Editing a nanobody against a bacterial 2Fe-2S ferredoxin-type protein

The target was a bacterial 2Fe-2S ferredoxin-type domain-containing protein: MFENVLNFFIKKDKHFVANVVNANKTLKVRRGEKLLTAALENGIKWPHYCRVGSCGTCRCKLLEGKIRPLTDFGYVLGAEQLKEGYILACQSILKSEIKVELNFKQKRIRRTKI

The starting nanobody, numbered sequentially rather than by an antibody scheme, was: EVQLQASGGGLVQPGGSLRLSCAASGIDLSFYTTSWYRQAPGKQREVVATIWVAGTTKYQDSVEGRFTISRDMAKNTVYLQMNSLKPEDTAVYFCNAESIYEDGDDYWGQGTQVTVSS

Structure prediction before any mutation:
């Protein structure tokens, strides 16, 4: 029992590395921390608006790695964006080291079109 | 029900080629990271090649330049082209589909035996 409690706290302090390859920047993302939160704390000017996964402004292309989504990204991202590997940084928990591509000038997704 | 059907294995001489296929049903591989693994007798299963949703590929050092992972999403199938085969490539080969968006989604195919022997 004590060993299981200690292992729980140790896992909470672990982190993964996120590499924003097109910006040549890396950042540490704590276990359970949202990717966007870590990026902003590290001074990366990551596009965002809603921060709750409804607008798509925080999207990036996942080139390598694994994340746990906190919401169904399909409510915001279209099927083609999902097949290109897009994720929402404001709603992503890292499960591995990742590499992403980020358009720093992107705007929110307008959902009134087909 | 999700199924991954690996095929294309066989007996081949050193220097030969084989093409493995992994056809999926029950899921759309366009949304998954797919990998080929291999396991030789008495050895741990090891990743050989991976292709991510975005199309990025990565290879184990020992097969890079000889093996090519690819996919045909119209056929919902992932391939492993294996050229310049060596006796060390002898193993059971498995395909795997893993979601990048959901923790714990992890599908495995049956293995297909590859034997490289003179």
């Amino acid at each position: 029992m004590f060993e299981n409690v200690l292992n729980f706290f140790i896992k909470k302090d672990k982190h993964f590395v996120a590499n924003v390859v097109n910006a040549n920047k890396t950042l540490k993302v704590r276990r359970g921390e949202k990717l966007l939160t870590a990026a902003l704390e590290n001074g990366i000017k990551w596009p965002h608006y809603c921060r709750v996964g409804s607008c798509g402004t925080c999207r990036c292309k996942l080139l390598e790695g694994k994340i746990r989504p906190l919401t169904d990204f399909g409510y915001v991202l279209g099927a083609e964006q999902l097949k290109e590997g897009y994720i929402l940084a404001c709603q992503s928990i890292l499960k591995s080291e990742i590499k992403v591509e980020l358009n720093f000038k992107q705007k929110r997704i307008r959902r009134t079109k087909i | 029900e999700v199924q991954l059907q690996a095929s294309g294995g066989g007996l081949v001489q050193p220097g030969g080629s084989l093409r493995l296929s992994c056809a999926a049903s029950g899921i759309d591989l366009s949304f998954y990271t797919t990998s080929w693994y291999r396991q030789a007798p008495g050895k741990q299963r090891e990743v050989v090649a991976t292709i991510w949703v975005a199309g990025t590929t990565k290879y184990q050092d020992s097969v890079e330049g000889r093996f090519t992972i690819s996919r045909d999403m119209a056929k919902n199938t992932v391939y492993l082209q294996m050229n310049s085969l060596k006796p060390e490539d002898t193993a059971v080969y498995f395909c795997n589909a893993e979601s990048i968006y959901e923790d714990g989604d992890d599908y495995w195919g049956q293995g297909t035996q590859v034997t490289v022997s003179s």

Every structure and every effect on binding described here was computed, not measured.

Candidate 1. W52N with D103Y yielded a binder predicted to grip the target far less firmly than the baseline, at this point the starting design. The binder's W52, in CDR2, had rested against target L63 and E64, while its D103, in CDR3, had no consistent partner. The edited nanobody could not be placed reliably on the target. Trading a broad indole ring for a small amide was a plausible cause, although the two edits were not tested separately.

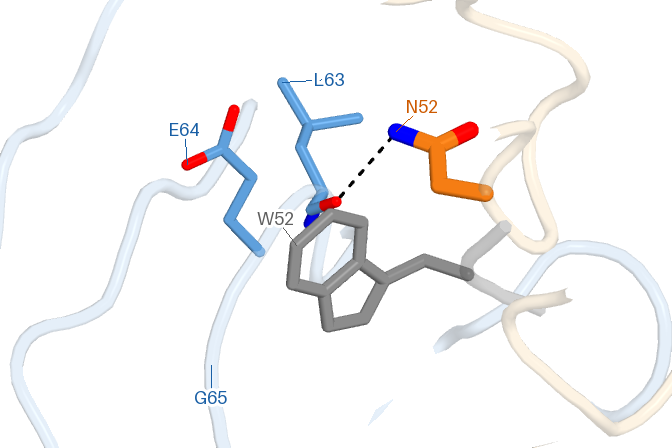
Binder edit W52N beside target L63, E64 and G65, with the old side chain in gray, the new one in orange and the target's residues in blue. In every panel, a dashed line is a polar contact in that particular model; the text follows the consensus of the predictions, so the two can differ.

Candidate 2. Y101E in CDR3 likely made a much poorer binder than the baseline. The tyrosine had lain against target I67, P69 and F73, and with glutamate there was no dependable model of the complex. Those target side chains are all nonpolar, so the edit probably removed useful ring packing while bringing a charge to a surface that offered little in exchange for its bound water.

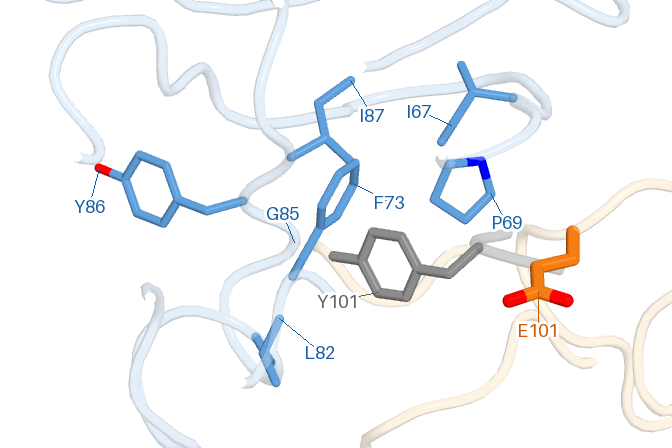
Binder edit Y101E, with target residues including I67, P69, F73 and L82.

Candidate 3. Due to V53W, the predicted interaction was severely undermined. In the baseline, this CDR2 valine sat against target K83 and G85, whereas the tryptophan version found no convincing binding position. Contact with a glycine means a close approach to the target's main chain, so there may have been room for a compact hydrophobic group but not for an indole.

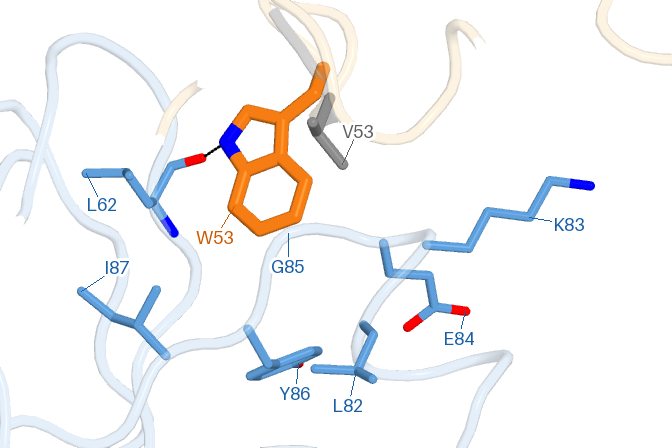
Binder edit V53W near target L62 and the stretch from L82 to I87.

Candidate 4. Swapping in F31K left the nanobody a weaker predicted binder than the baseline. The CDR1 phenylalanine had leaned on L82 and K83 in a target helix, and the lysine made no lasting contact. An aromatic ring can cover both a leucine and the hydrocarbon stem of a lysine. The replacement offered no such flat face, and its positive charge may have been unwelcome next to target K83.

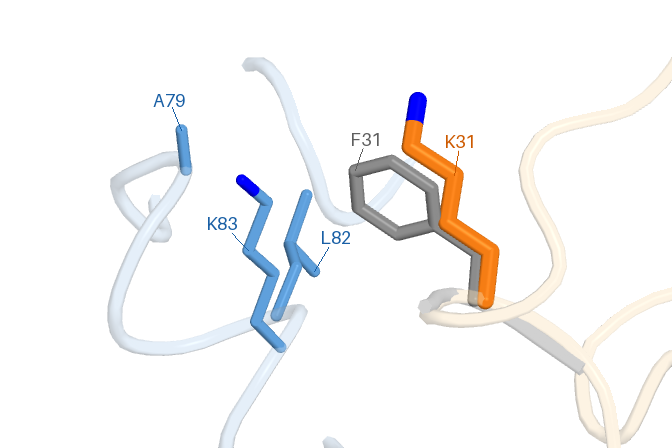
Binder edit F31K alongside target A79, L82 and K83.

Candidate 5. With T56A, the predicted affinity was lowered relative to the baseline. The CDR2 threonine had hydrogen-bonded to the backbone of target L63 and pressed against E64, both in a strand. Alanine only grazed these residues. It is shorter and has no hydroxyl, so the lost hydrogen bond and looser fit together offered a reasonable explanation.

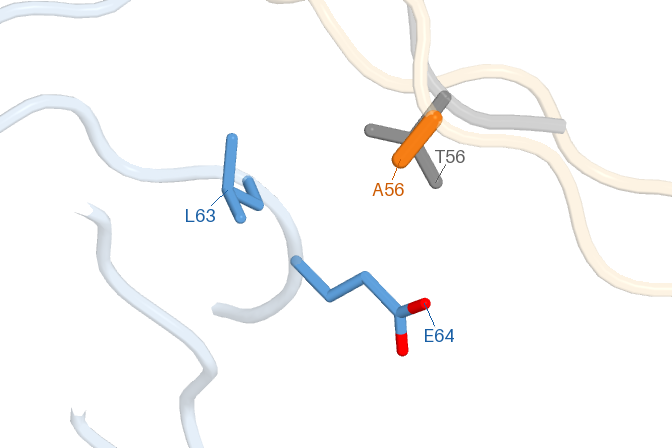
Binder edit T56A next to target L63 and E64.

Candidate 6. D28F with W52H yielded a binder expected to hold the target much less firmly than the baseline. The binder's D28, in CDR1, had only brushed target K83, while its W52 covered target L63 and E64. No trustworthy bound arrangement emerged afterward. Histidine, smaller and more polar than tryptophan, may have been an inadequate substitute, but removing an acid near the target lysine could also have contributed.

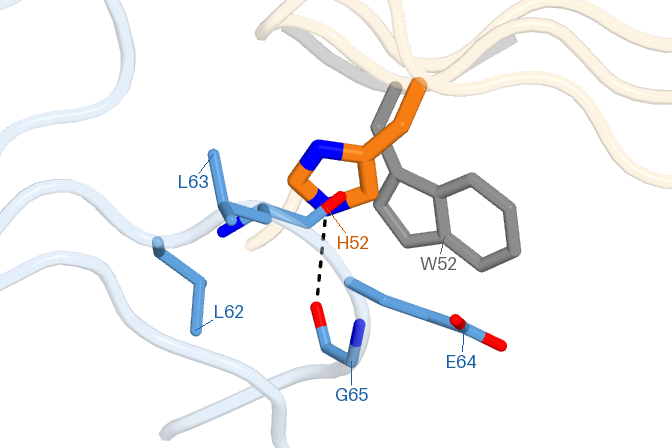
Binder edit W52H beside target L62, L63, E64 and G65.

Candidate 7. D105P in CDR3 likely made a better binder than the baseline, and it was carried forward. Neither the aspartate nor the proline had a persistent contact with the target, so contacts at this position did not explain the gain. Proline restricts the backbone and might have favored a useful loop shape, or losing the negative charge might have helped indirectly.

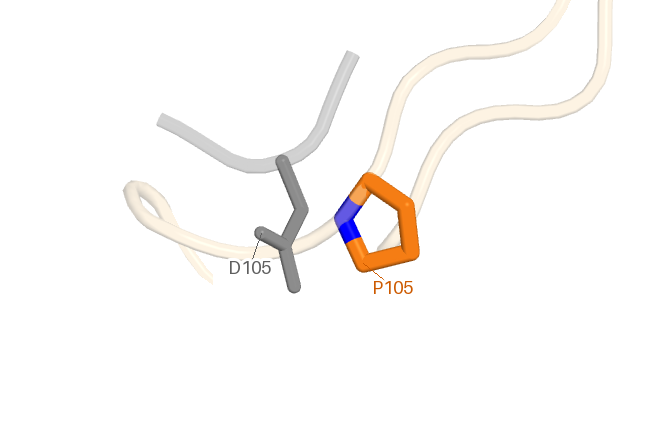
Binder edit D105P, with no target residue near enough to be drawn.

Candidate 8. Due to S30L, the modelled interaction was badly undermined compared with the new baseline. The CDR1 serine had fitted against target K83, but leucine, despite its greater size, hardly reached that residue. A bulky, branched side chain may have been unable to settle where serine did, leaving its added hydrophobic surface with little to cover.

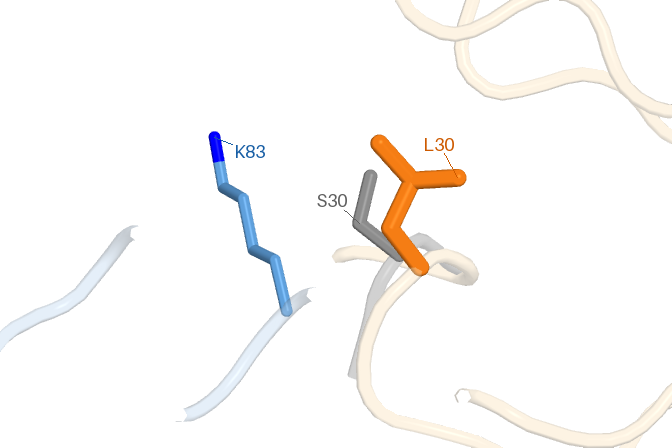
Binder edit S30L near target K83.

Candidate 9. Swapping in D28E left a binder predicted to be weaker than the baseline. In the D105P background, the binder's D28 formed a salt bridge with target K83, and glutamate formed one too. The contacts therefore did not account for the decline. One possibility was that the longer, more flexible side chain paid a greater price to hold the same charge pair.

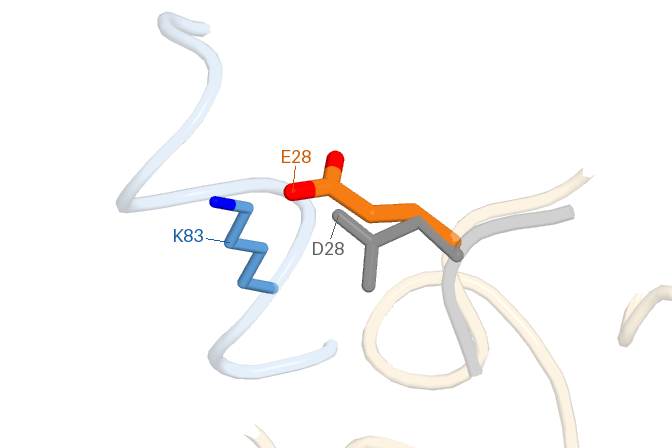
Binder edit D28E shown with target K83.

Candidate 10. With A54T and S99N, the computed affinity fell far below the baseline's. The binder's A54, in CDR2, had nestled against target K61 and L63, and threonine kept only L63. In CDR3, S99 had a glancing contact with target K66, whereas asparagine had no stable partner. The salt bridge from binder D28 to target K83 also disappeared. Threonine's branch may have nudged the nanobody out of position, but either edit could have been responsible.

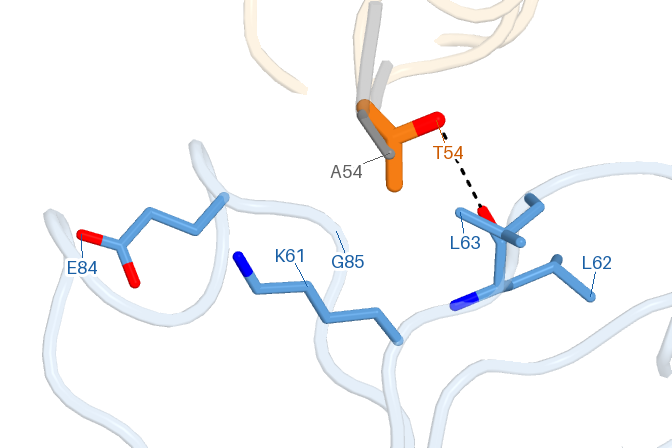
Binder edit A54T, with target residues including K61, L62 and L63.

Candidate 11. S30Q with F31Q yielded a binder predicted to grip less firmly than the baseline. Within CDR1, Q30 still lay against target K83, but Q31 gave up the phenylalanine's hold on target L82 and K83. Elsewhere, binder D28 lost its salt bridge to target K83, and binder Y101 came away from target F73. The resemblance to F31K suggested that the missing ring mattered, though a cost from S30Q could not be excluded.

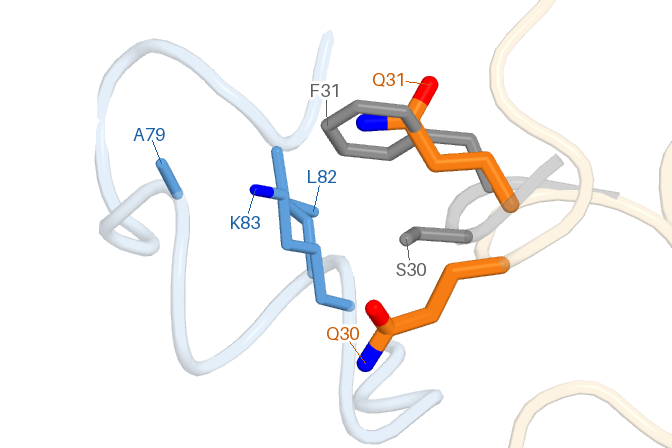
Binder edits S30Q and F31Q beside target A79, L82 and K83.

Candidate 12. F31Y with E102I likely made a better binder than the baseline, and both edits joined D105P. Tyrosine preserved the CDR1 ring's contact with target L82 and K83. In CDR3, isoleucine gave up the glutamate's salt bridges to target R68 and K95, yet still lay against both, added contact with target K66 and kept the main-chain hydrogen bond to target I67. Binder S99 also gained a backbone hydrogen bond to target K66. The long hydrocarbon stems of lysine and arginine can suit a nonpolar partner, which may have offset the lost charge pairs, but neither edit could be credited alone.

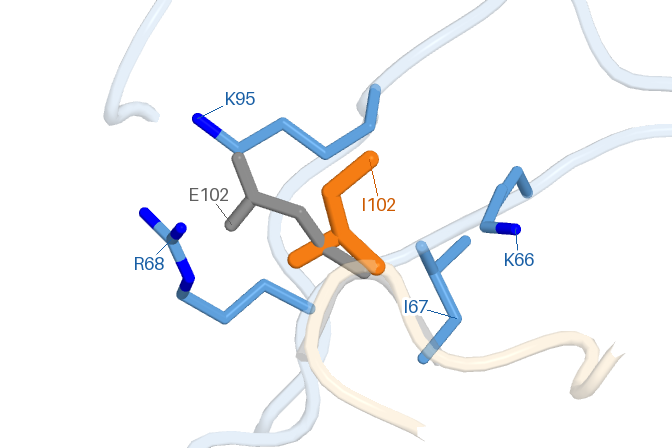
Binder edit E102I among target K66, I67, R68 and K95.

Candidate 13. After S30A, the predicted interaction was essentially undisturbed, and the baseline kept its serine. Alanine rested on target K83 just as serine had, implying that the hydroxyl at this CDR1 position was dispensable. Set beside S30L, this suggested that a small side chain was sufficient and that fit mattered more than polarity.

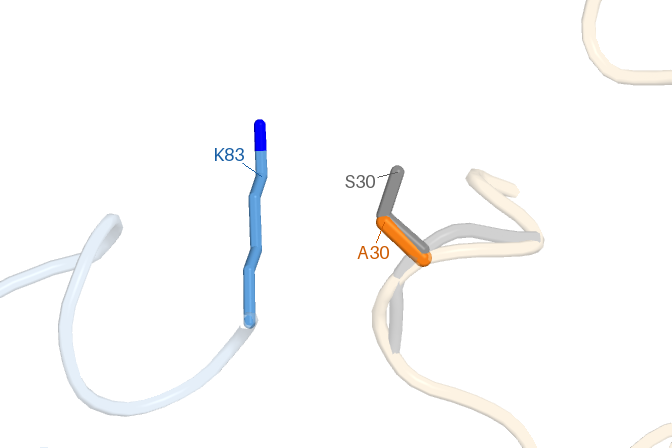
Binder edit S30A next to target K83.

Candidate 14. Swapping in A54K left the nanobody a far weaker predicted binder than the baseline. The CDR2 alanine had tucked against target K61 and L63, and the lysine version could not be positioned with confidence. A long, positive side chain could have both crowded this spot and repelled target K61. Crowding would also fit the earlier candidate containing A54T.

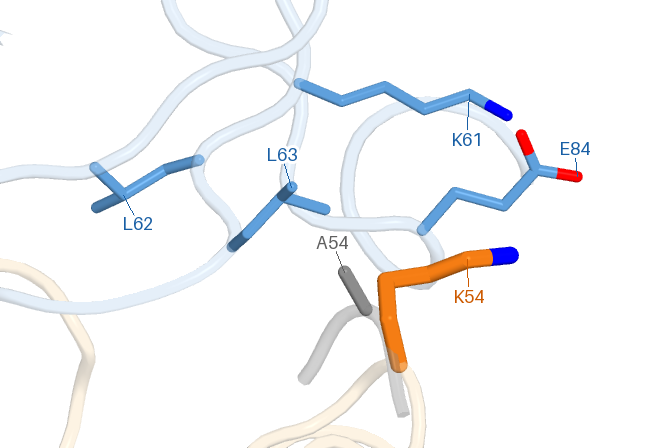
Binder edit A54K near target K61, L62, L63 and E84.

Candidate 15. With Y31W and D103G, the expected affinity was lowered relative to the baseline. The CDR1 tryptophan retained target L82 and K83 and reached A79 on the same helical face. In CDR3, D103 had by now formed a salt bridge with target R68, and glycine put no regular contact in its place. Losing that bridge, or loosening the loop, may have outweighed the extra packing, although the tryptophan itself could have been unfavorable.

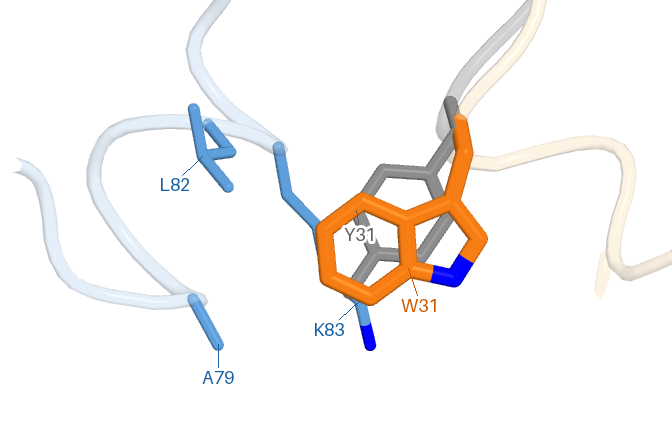
Binder edit Y31W alongside target A79, L82 and K83.

Candidate 16. I102V yielded a binder modelled to grip about as firmly as the baseline, which retained isoleucine. The CDR3 valine kept the main-chain hydrogen bond with target I67 and still sat against target R68 and K95. Its contact with target K66 was gone, as was the hydrogen bond to that lysine from binder S99. Those interactions with K66 apparently contributed little overall.

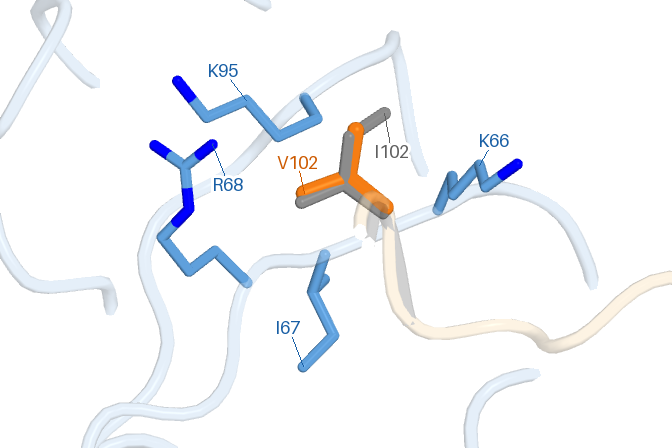
Binder edit I102V among target K66, I67, R68 and K95.

Candidate 17. D103E in CDR3 likely made a better binder, and this design became the baseline. Glutamate kept the salt bridge to target R68 and also lay against that residue, plausibly thanks to its extra methylene. Elsewhere, binder W52 gained contact with target G65, binder I100 reached target G85, and binder E98 switched its salt bridge from target K66 to K95. Binder A54 lost target L63, and binder S99 lost its hydrogen bond to target K66. The gain may thus have reflected a resettling of the interface as well as a better local fit.

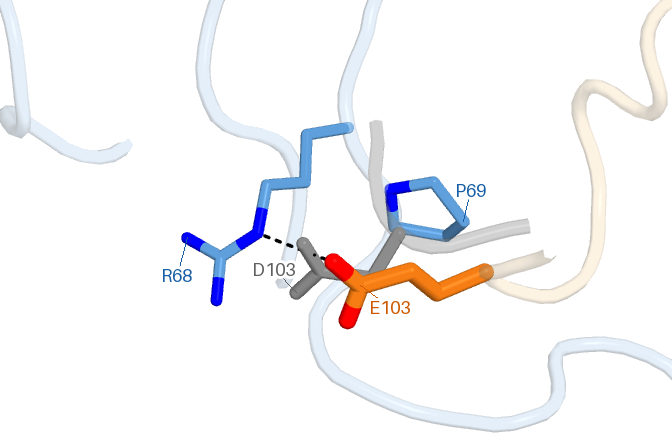
Binder edit D103E beside target R68 and P69, with the old binder laid onto the new pose.

Candidate 18. Due to W52N and I102Y, the predicted interaction was severely undermined. In the baseline, binder W52 spread across target L63, E64 and G65 and hydrogen-bonded to the G65 backbone, while binder I102 now rested on target D72. The edited complex was too uncertain to read contacts from. The tyrosine may have been too bulky, but every candidate that replaced W52 had lost a reliable binding mode, each with a different accompanying edit, which pointed toward the tryptophan without isolating it.

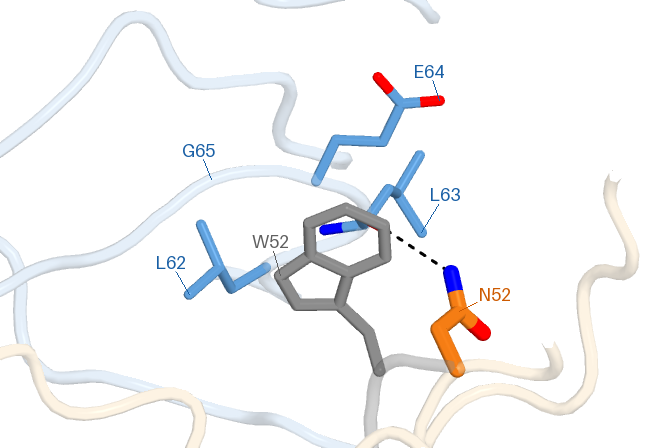
Binder edit W52N beside target L62, L63, E64 and G65.

Candidate 19. Swapping in I100P left a binder predicted to be about as good as the baseline, and the edit was not kept. The CDR3 isoleucine had pressed against target L62 and G85, whereas proline only skimmed target L62, I67, P69, F73 and I87. Next door, binder Y101 gained a hydrogen bond to the backbone of target L82 and contacts with target G85 and I87. The tyrosine's new interactions may have made up for the lighter packing at position 100.

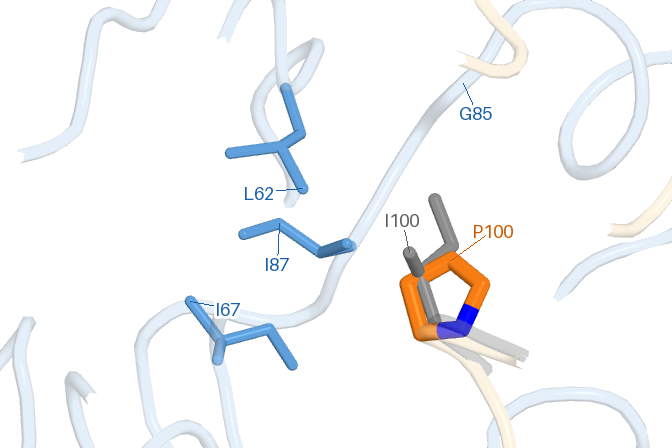
Binder edit I100P near target L62, I67, G85 and I87.

The best design overall was candidate 17, which carried F31Y, E102I, D103E and D105P. It was predicted to bind far better than the starting nanobody, and its interface was modelled with confidence.

Its sequence was: EVQLQASGGGLVQPGGSLRLSCAASGIDLSYYTTSWYRQAPGKQREVVATIWVAGTTKYQDSVEGRFTISRDMAKNTVYLQMNSLKPEDTAVYFCNAESIYIEGPDYWGQGTQVTVSS

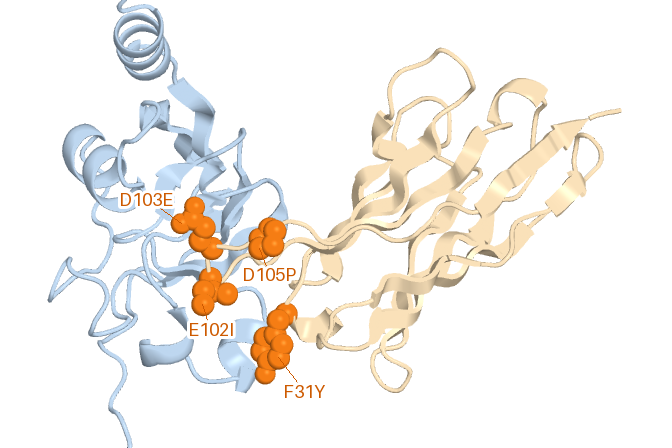
The whole final complex, with the target in pale blue, the binder in pale orange and the side chains that differ from the start as orange spheres.

On the CDR1 and CDR2 side, the predictions favored aromatic rings with compact neighbors. Binder position 31 suited phenylalanine or tyrosine against target L82 and K83, with serine or alanine beside it at position 30. Along the target strand, they favored the binder's W52 over target L63, E64 and the adjoining G65, and the binder's T56 for its hydrogen bond to the target backbone. Binder V53 and A54 fared best left small, against target K83 and G85 and against target K61, respectively.

In CDR3, the predictions favored the binder's Y101 against the nonpolar surface around target F73, and an acid at binder position 103, preferably glutamate, facing target R68. Binder E98 paired with a target lysine but was never varied. Proline at binder position 105 helped without any consistent target contact. There was some latitude at binder position 100, which accepted isoleucine or proline, and at 102, where valine matched isoleucine before D103E was added.

The predictions argued against much larger side chains at binder positions 53 and 54, leucine at 30, alanine at 56, lengthening D28, and replacing the rings at 31, 52 or 101 with smaller polar or charged groups. They also cautioned against judging an edit by its salt bridges alone, since one improved candidate gave some up and one poorer candidate kept its own.